# Fitting a helical minibinder to a plastocyanin-like domain

The surface our binder covers is a patchwork of loops, short helices and strands, where histidines and charged side chains lie among leucines, prolines and tyrosines. It belongs to a plastocyanin-like domain-containing protein from Gammaproteobacteria.

Target sequence: MNHDMNHDMEMNHDMHMNHDMNMDQSMMNGRAGYGSEQPIHHHASEFGPQVDMRSESPQNGLDDPGIGLRNHQGLYNRRVLTYADIKNLYQTIDQREPEREIQLHLTGNMHRYMWSMNGIPFADAEPLQMAYGERLRITLVNDTMMTHPIHLHGLWSELETGEPGKIPRKHTVIVQPGKKISYLVTADARGNWAYHCHLLYHMMGMFREVVVS

Starting minibinder, 93 residues: GPSYEDVLEQLMEVAIFFLMFYEDQVFELLEELDEVLKQAMMNKETRAENLKKAIDLLQRIYDEAGIQNEDHREASLSGLANLRKLYEQVASQ

Here is the predicted structure of the unmutated complex.
Amino acid sequence: MNHDMNHDMEMNHDMHMNHDMNMDQSMMNGRAGYGSEQPIHHHASEFGPQVDMRSESPQNGLDDPGIGLRNHQGLYNRRVLTYADIKNLYQTIDQREPEREIQLHLTGNMHRYMWSMNGIPFADAEPLQMAYGERLRITLVNDTMMTHPIHLHGLWSELETGEPGKIPRKHTVIVQPGKKISYLVTADARGNWAYHCHLLYHMMGMFREVVVS
Amino acid sequence: GPSYEDVLEQLMEVAIFFLMFYEDQVFELLEELDEVLKQAMMNKETRAENLKKAIDLLQRIYDEAGIQNEDHREASLSGLANLRKLYEQVASQ
């Protein structure tokens, strides 16, 4: 049978027009700066005793200023700065749309003090592969009750705040409990890079090797 | 009663605030803080000393971050003050 998205054009005029106007839907990874549009998917590896929580419908974490500041919003009835408000001082250098998206779940078991990504600790994980020069999106989903500061070595994490053009560059991206955050990466440095939660006890398991080749 | 583990938890919350909003301004100090915190978590014998060093580092981070947002200033000052008070309470036990 054919791939009806594109082959059904003469019978579905609106679908064909939408395909031509908005980019190929099968190739679309959302627009740079606006964040991920991909549905949340929990890998089978998350369904074992090493993971005690899963967020089924994580909200975007851009408006979550973190602990200590949430009370200011409610208590003082005023707007508090959040990730959504951060802008790069300079224009974004790589303006390309992301070529693909990696959804990476931050997982663990608080009672067993086990930490992982996609339910797989570093010791059992394969490296994340990136092609040199590739521009991609990473979406972090925090399936835990703890805040995780996630650090990617060697490459910029360009935080998607909903405003394209001046996408802020970060070394560490904070993901609040039960939230998701996305950023763009241009794999412009060949090598093997550490990619992990910055918290000591978490980085033993919540860790990946990133290979840019 | 409160313990040095409670101090460490509160300290981490303040540190994450600066990692979130002021990383570029104080990156080298945040790296130094991370090393001191690792020592505080790993060695109970020197935990009190390392937590005091970490609190002093957080003060330096606050001083150098260039915070202009009033809510950020209020939250970080309050967090630092509460952290010092908690540390002094635990250290005096």

All structures and binding effects here are predicted by computation, and none is measured in a laboratory. Each candidate carries substitutions in the binder and is compared with the working design, the best sequence so far.

## Along binder helices 1 and 3

What does E23Y+M41I do, trading an acid for an aromatic ring and a methionine for a branched side chain on helix 1? It is predicted to diminish binding. The model places neither this candidate nor the starting design reliably on the target, so no contacts can tell us why.

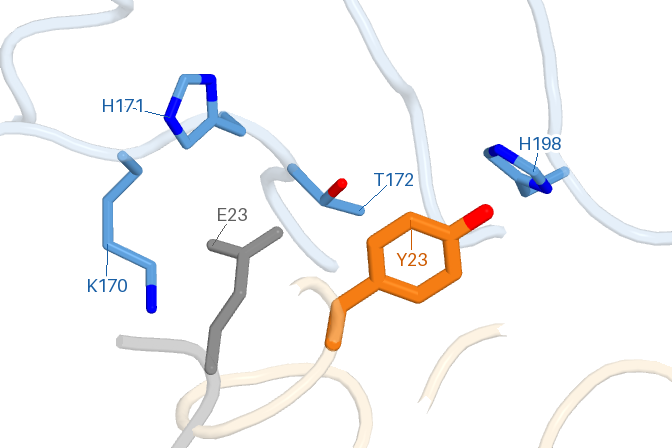
E23Y is shown with the old side chain in gray, the new in orange, and target K170, H171, T172 and H198 in blue. In every panel, a dashed line is a polar contact in that particular model; only those that persist from model to model count as bonds in the text.

Does it matter if D34G removes a side chain from the same helix? Predicted binding stays about the same, and we keep the starting design. Glycine sheds a charge and tends to loosen helices, but the binder's placement remains unresolved.

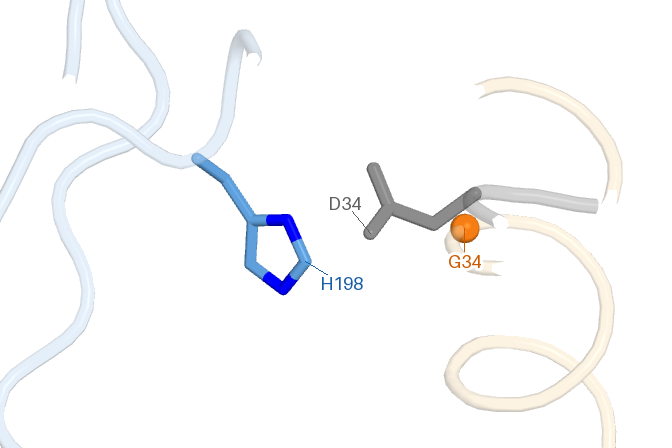
D34G is shown near target H198.

What about M20W, which puts a broad, rigid ring in place of a flexible chain? This candidate is less likely to bind, by the model. Tryptophan may be too bulky here, though without a dependable pose that is a guess.

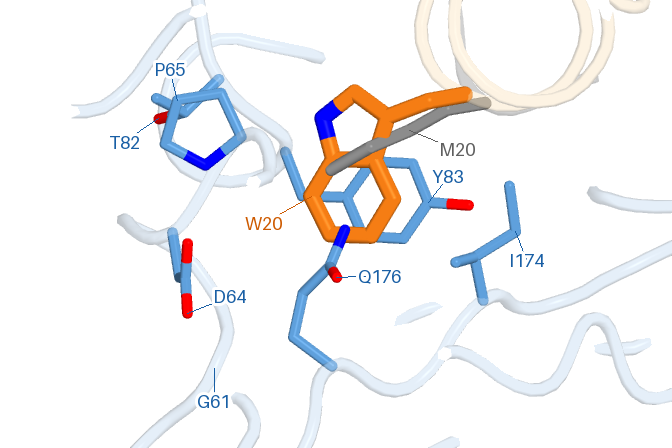
M20W appears with target residues including P65, Y83 and I174.

Suppose L19F+E23K enlarges one side chain and reverses a charge a helical turn away? The pair is predicted to diminish binding. Docking is still uncertain, and either substitution could be responsible.

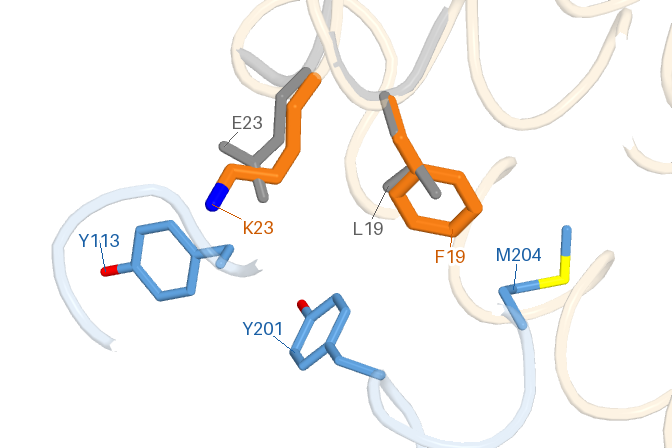
L19F+E23K appears near target Y113, Y201 and M204, with the old binder laid onto the new pose.

How does M20W+E74Y fare, pairing the tryptophan with a tyrosine on helix 3? Binding becomes less likely, by the model, with no settled pose. M20W is unfavorable alone, so we learn little about the tyrosine.

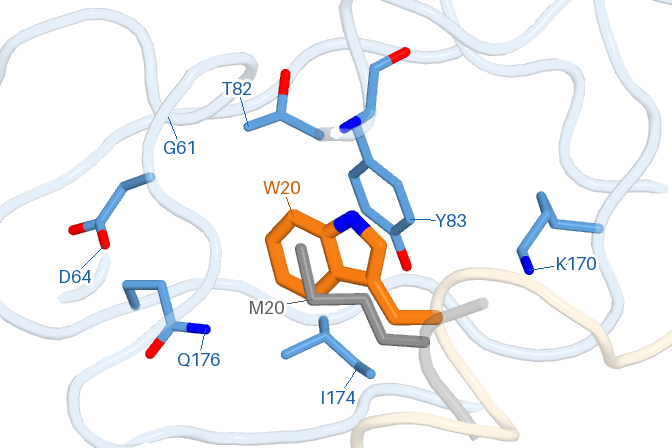
M20W is drawn with target residues including Y83, K170 and I174.

What if I16E+E23D charges a hydrophobic position and shortens an existing acid? The prediction is diminished binding. Both change the chemistry along one side of helix 1, but there are no trustworthy contacts to separate their effects.

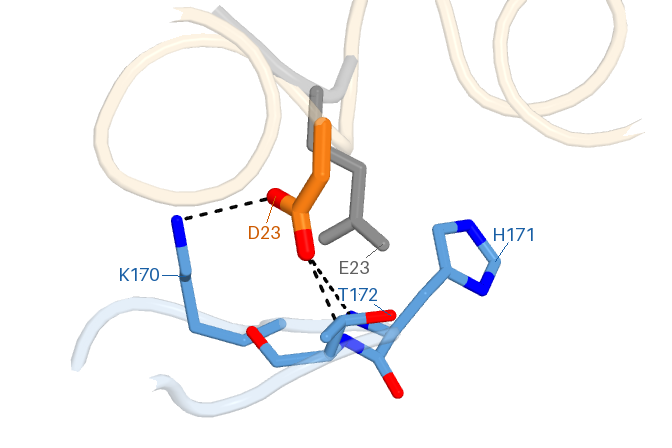
E23D is shown beside target K170, H171 and T172.

And M20R+D71T, adding a positive charge to helix 1 while removing a negative one from helix 3? By the model, it is less likely to bind. Its position on the target is unclear, and our working design is still the starting sequence.

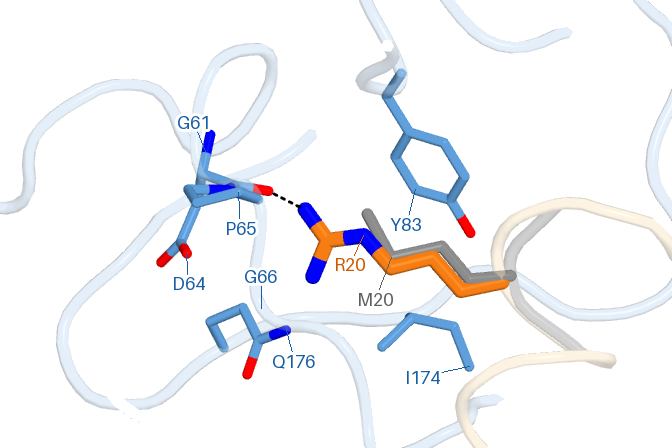
M20R appears among target residues including D64, P65, Y83 and I174.

What happens when A15Q+K38Q puts glutamines far apart on helix 1? The pair is predicted to boost binding, and this candidate becomes the working design. We now have a confident pose, in which binder Q38 rests against target L200 and binder Q15 has no lasting partner. A neutral side chain may suit that leucine better than lysine does, but we cannot credit either substitution alone.

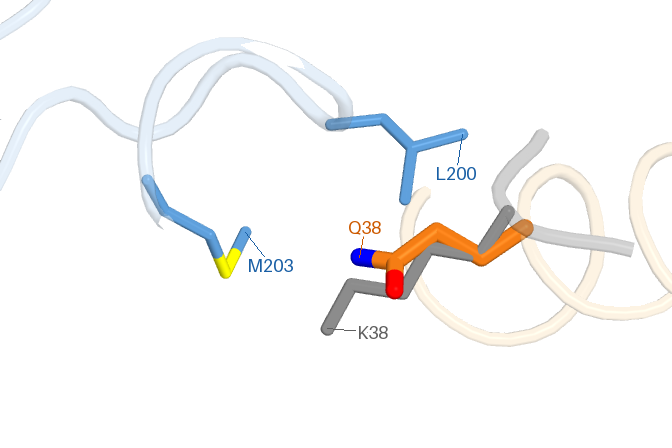
K38Q is shown with target L200 and M203.

## The middle of helix 1

What does M20R do by itself in this background? It makes binding far less likely, by the model. Binder M20 nestles against target Y83 and I174 and makes a backbone hydrogen bond to target K170. With arginine, the reliable pose disappears, plausibly because this largely nonpolar site accommodates a charge poorly.

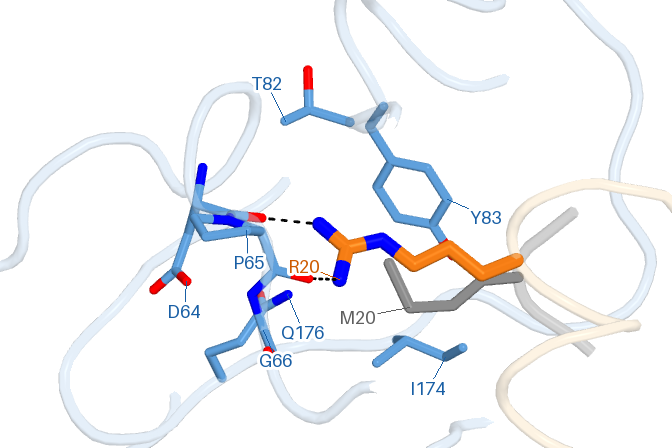
M20R is drawn with target residues including D64, Y83, I174 and Q176.

How does the target receive the positive charges of I16R+E23K? They are predicted to diminish binding sharply. Binder I16 ordinarily lies against target T147 and I174. Binder E23 forms a salt bridge with target K170 and hydrogen bonds to the target's H171 and T172 backbone and T172 side chain. Lysine cannot accept those bonds and would face a like charge, while arginine would disturb a nonpolar contact. Either could explain why the candidate no longer docks convincingly.

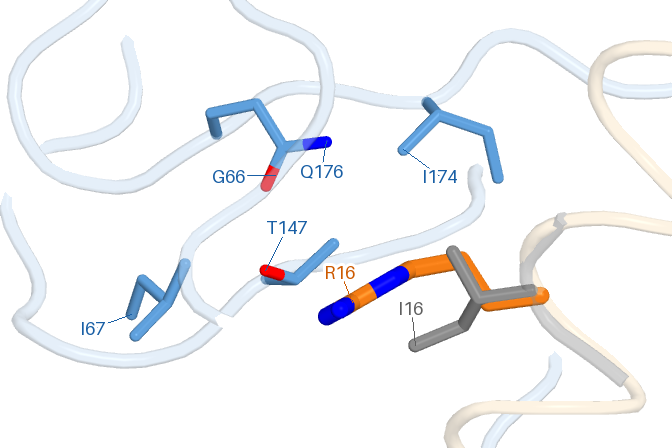
I16R appears near target residues including T147 and I174, with the candidate laid onto the earlier design's pose.

What follows from F21H+D71E, a more polar ring on helix 1 and a longer acid on helix 3? The candidate is less likely to bind, by the model, and its pose shifts. Binder F21 contacts target L81, T82 and I86, whereas H21 meets target L69 instead. Binder E71 keeps the aspartate's salt bridge to target R78 but loses its contacts with target L69 and H72.

Elsewhere, binder L19 and M20 gain packing, but the L19 backbone bond to target K170 goes, as does binder E74's salt bridge to target R78. The cost could arise on either helix.

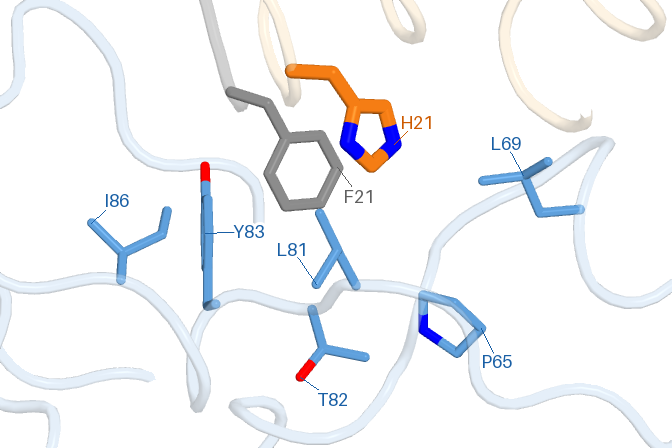
F21H is shown with target residues including L69, L81, T82 and I86.

What would you expect from F27W, which enlarges an aromatic ring? It is predicted to boost binding, and we carry it forward. Binder W27 keeps the phenylalanine's contacts with target H151 and H171 and also reaches target T172. The broader ring probably covers this histidine-rich patch more fully.

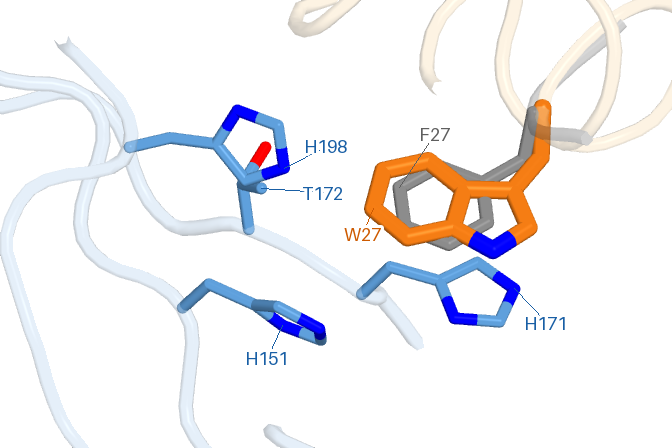
F27W appears beside target H151, H171, T172 and H198.

## Around the edges of the contact face

What comes of E35A+Y62F, removing a charge from helix 1 and a hydroxyl from helix 2? Binding is more likely, by the model, and both substitutions join the working design. Neither position holds a steady contact with the target before or after. Elsewhere, binder L8 gains target Y201 and binder I16 gains target P149 and L199, while binder F21 and Q38 lose target L81 and L200, respectively. Alanine favors helices, so the benefit may lie in the binder's own fold, but the contacts do not settle it.

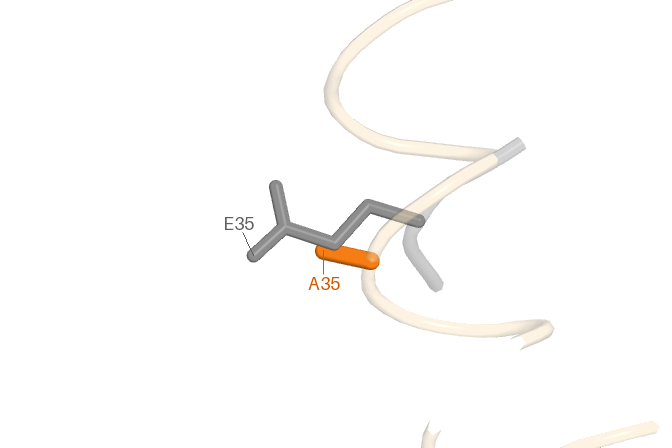
E35A is shown with no target residue close enough to draw.

How about F17L, exchanging a ring on helix 1 for a smaller hydrophobic side chain? The model predicts a boost in binding, so we keep it. Binder F17 presses against target L69, which L17 only grazes. Binder M12 and Q38 now reach target L200, and binder F21 trades target L69 for L81, although binder I16 gives up target P149 and L199. Less bulk may let the helix settle more comfortably.

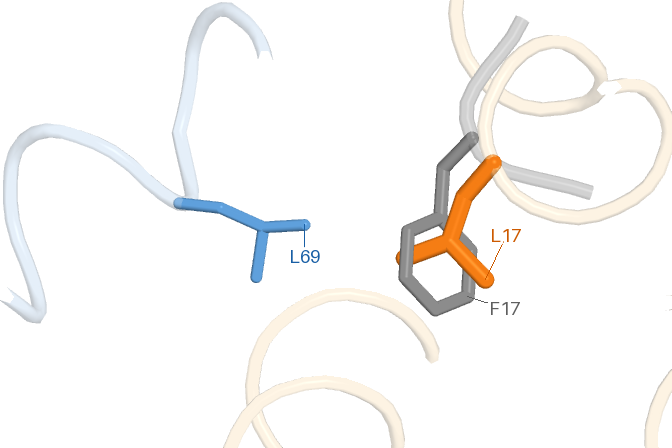
F17L is drawn next to target L69.

## The contact face along the length of helix 1

What is the effect of M12S+Q25R, which introduces a small polar side chain and a positive charge? It is predicted to diminish binding greatly. Binder M12 spans target L199, L200 and Y201, and serine keeps none of these contacts. Binder L8, L19 and M20 also lose some packing, while binder E23 and N69 gain some. Position 25 has no steady target partner in either form, so the missing methionine is the likelier cause, though it is not tested alone.

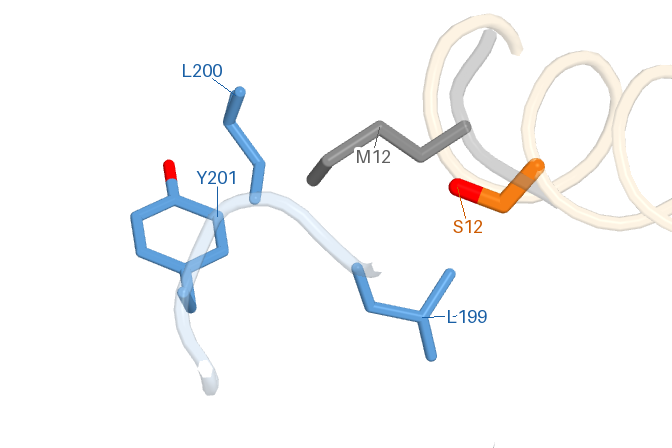
M12S is shown with target L199, L200 and Y201.

Suppose we keep the hydrophobic character but change the shapes, with M20V+F21I? This candidate is far less likely to bind, by the model, and has no dependable pose. In the working design, M20 reaches target P65, Y83 and I174, and F21 covers target L81, T82 and I86. Valine and isoleucine have less reach and branch close to the backbone, so one or both may fit poorly.

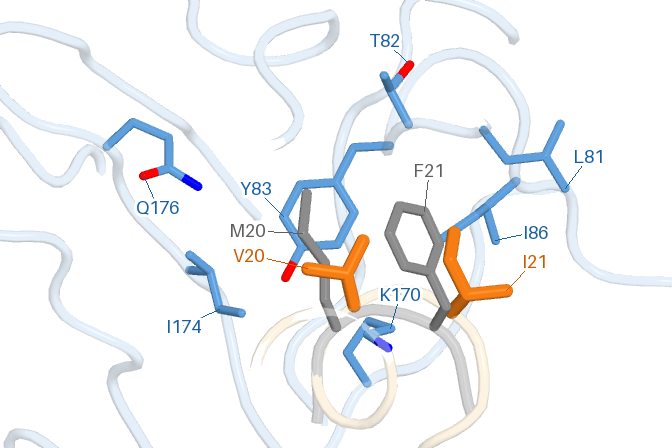
M20V+F21I appears among target residues including L81, Y83, I86 and I174.

Where does L17Y+D34Q take us, restoring a ring and replacing an acid with an amide? The prediction is greatly diminished binding. Binder Y17 loses the light touch on target L69. Binder Q34 packs against target H198 and L200, which D34 only brushes, and hydrogen bonds to the H198 backbone. Other contacts form too, yet binder M12, M20 and H72 lose target L200, P65 and L69, respectively. That nonpolar packing may matter more than the gains. A penalty for a ring at position 17 would agree with F17L, but the pair leaves this unproven.

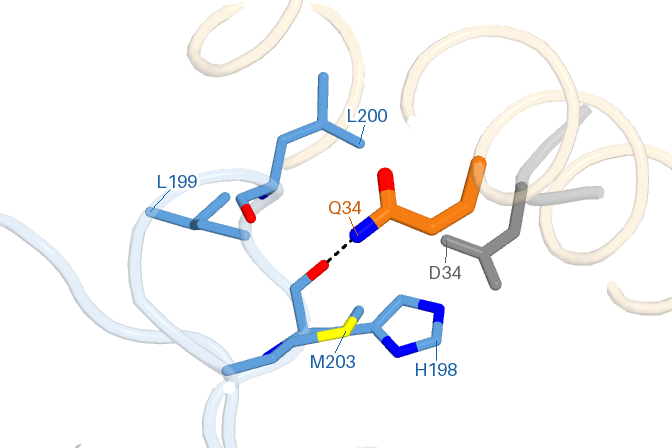
D34Q is drawn with target H198, L199, L200 and M203.

What if L19S+W27S replaces large hydrophobic side chains with serines? Binding becomes far less likely, by the model, and the binder's placement turns uncertain. Binder L19 normally lies against target P149 and H198, and binder W27 against target H151, H171 and T172. Serine is presumably too small to cover either patch, though we cannot apportion the loss.

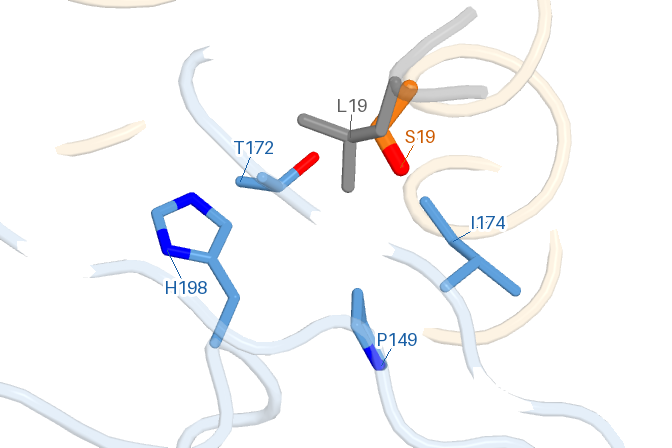
L19S appears near target P149, T172, I174 and H198, with the candidate laid onto the earlier design's pose.

## The whole interface

The best design is the one reached with F17L, carrying A15Q+F17L+F27W+E35A+K38Q+Y62F. By the model, it is far more likely to bind than the starting design, and its interface is confidently predicted.

Final sequence: GPSYEDVLEQLMEVQILFLMFYEDQVWELLEELDAVLQQAMMNKETRAENLKKAIDLLQRIFDEAGIQNEDHREASLSGLANLRKLYEQVASQ

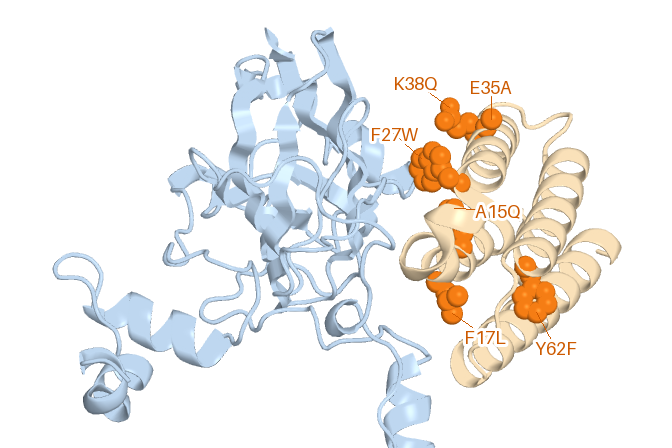
The final complex shows the target in pale blue and the binder in pale orange, with side chains that differ from the start as orange spheres.

So what does this target want? The predictions favor a long hydrophobic stripe on binder helix 1. Binder L8, M12 and M41, joined by the neutral Q38, cover the target's L199 to Y201 stretch. Binder I16 and L19 continue the stripe, followed by a flexible methionine at 20, phenylalanine at 21 and a broad tryptophan at 27. Amid these, binder E23 supplies an acid for target K170 and the backbone beside it.

On helix 3, binder D71 and E74 make polar contacts across target H72, Y76 and R78, while binder H72 and A75 lean on target L69. Off the main face, the predictions prefer leucine to a ring at binder position 17, and favor A35 together with F62.

They argue against arginine or tryptophan at binder position 20. On the less certain evidence of paired substitutions, they also discourage charging position 16, replacing F21 or E23, and cutting back the large side chains at 12, 19, 20 and 27.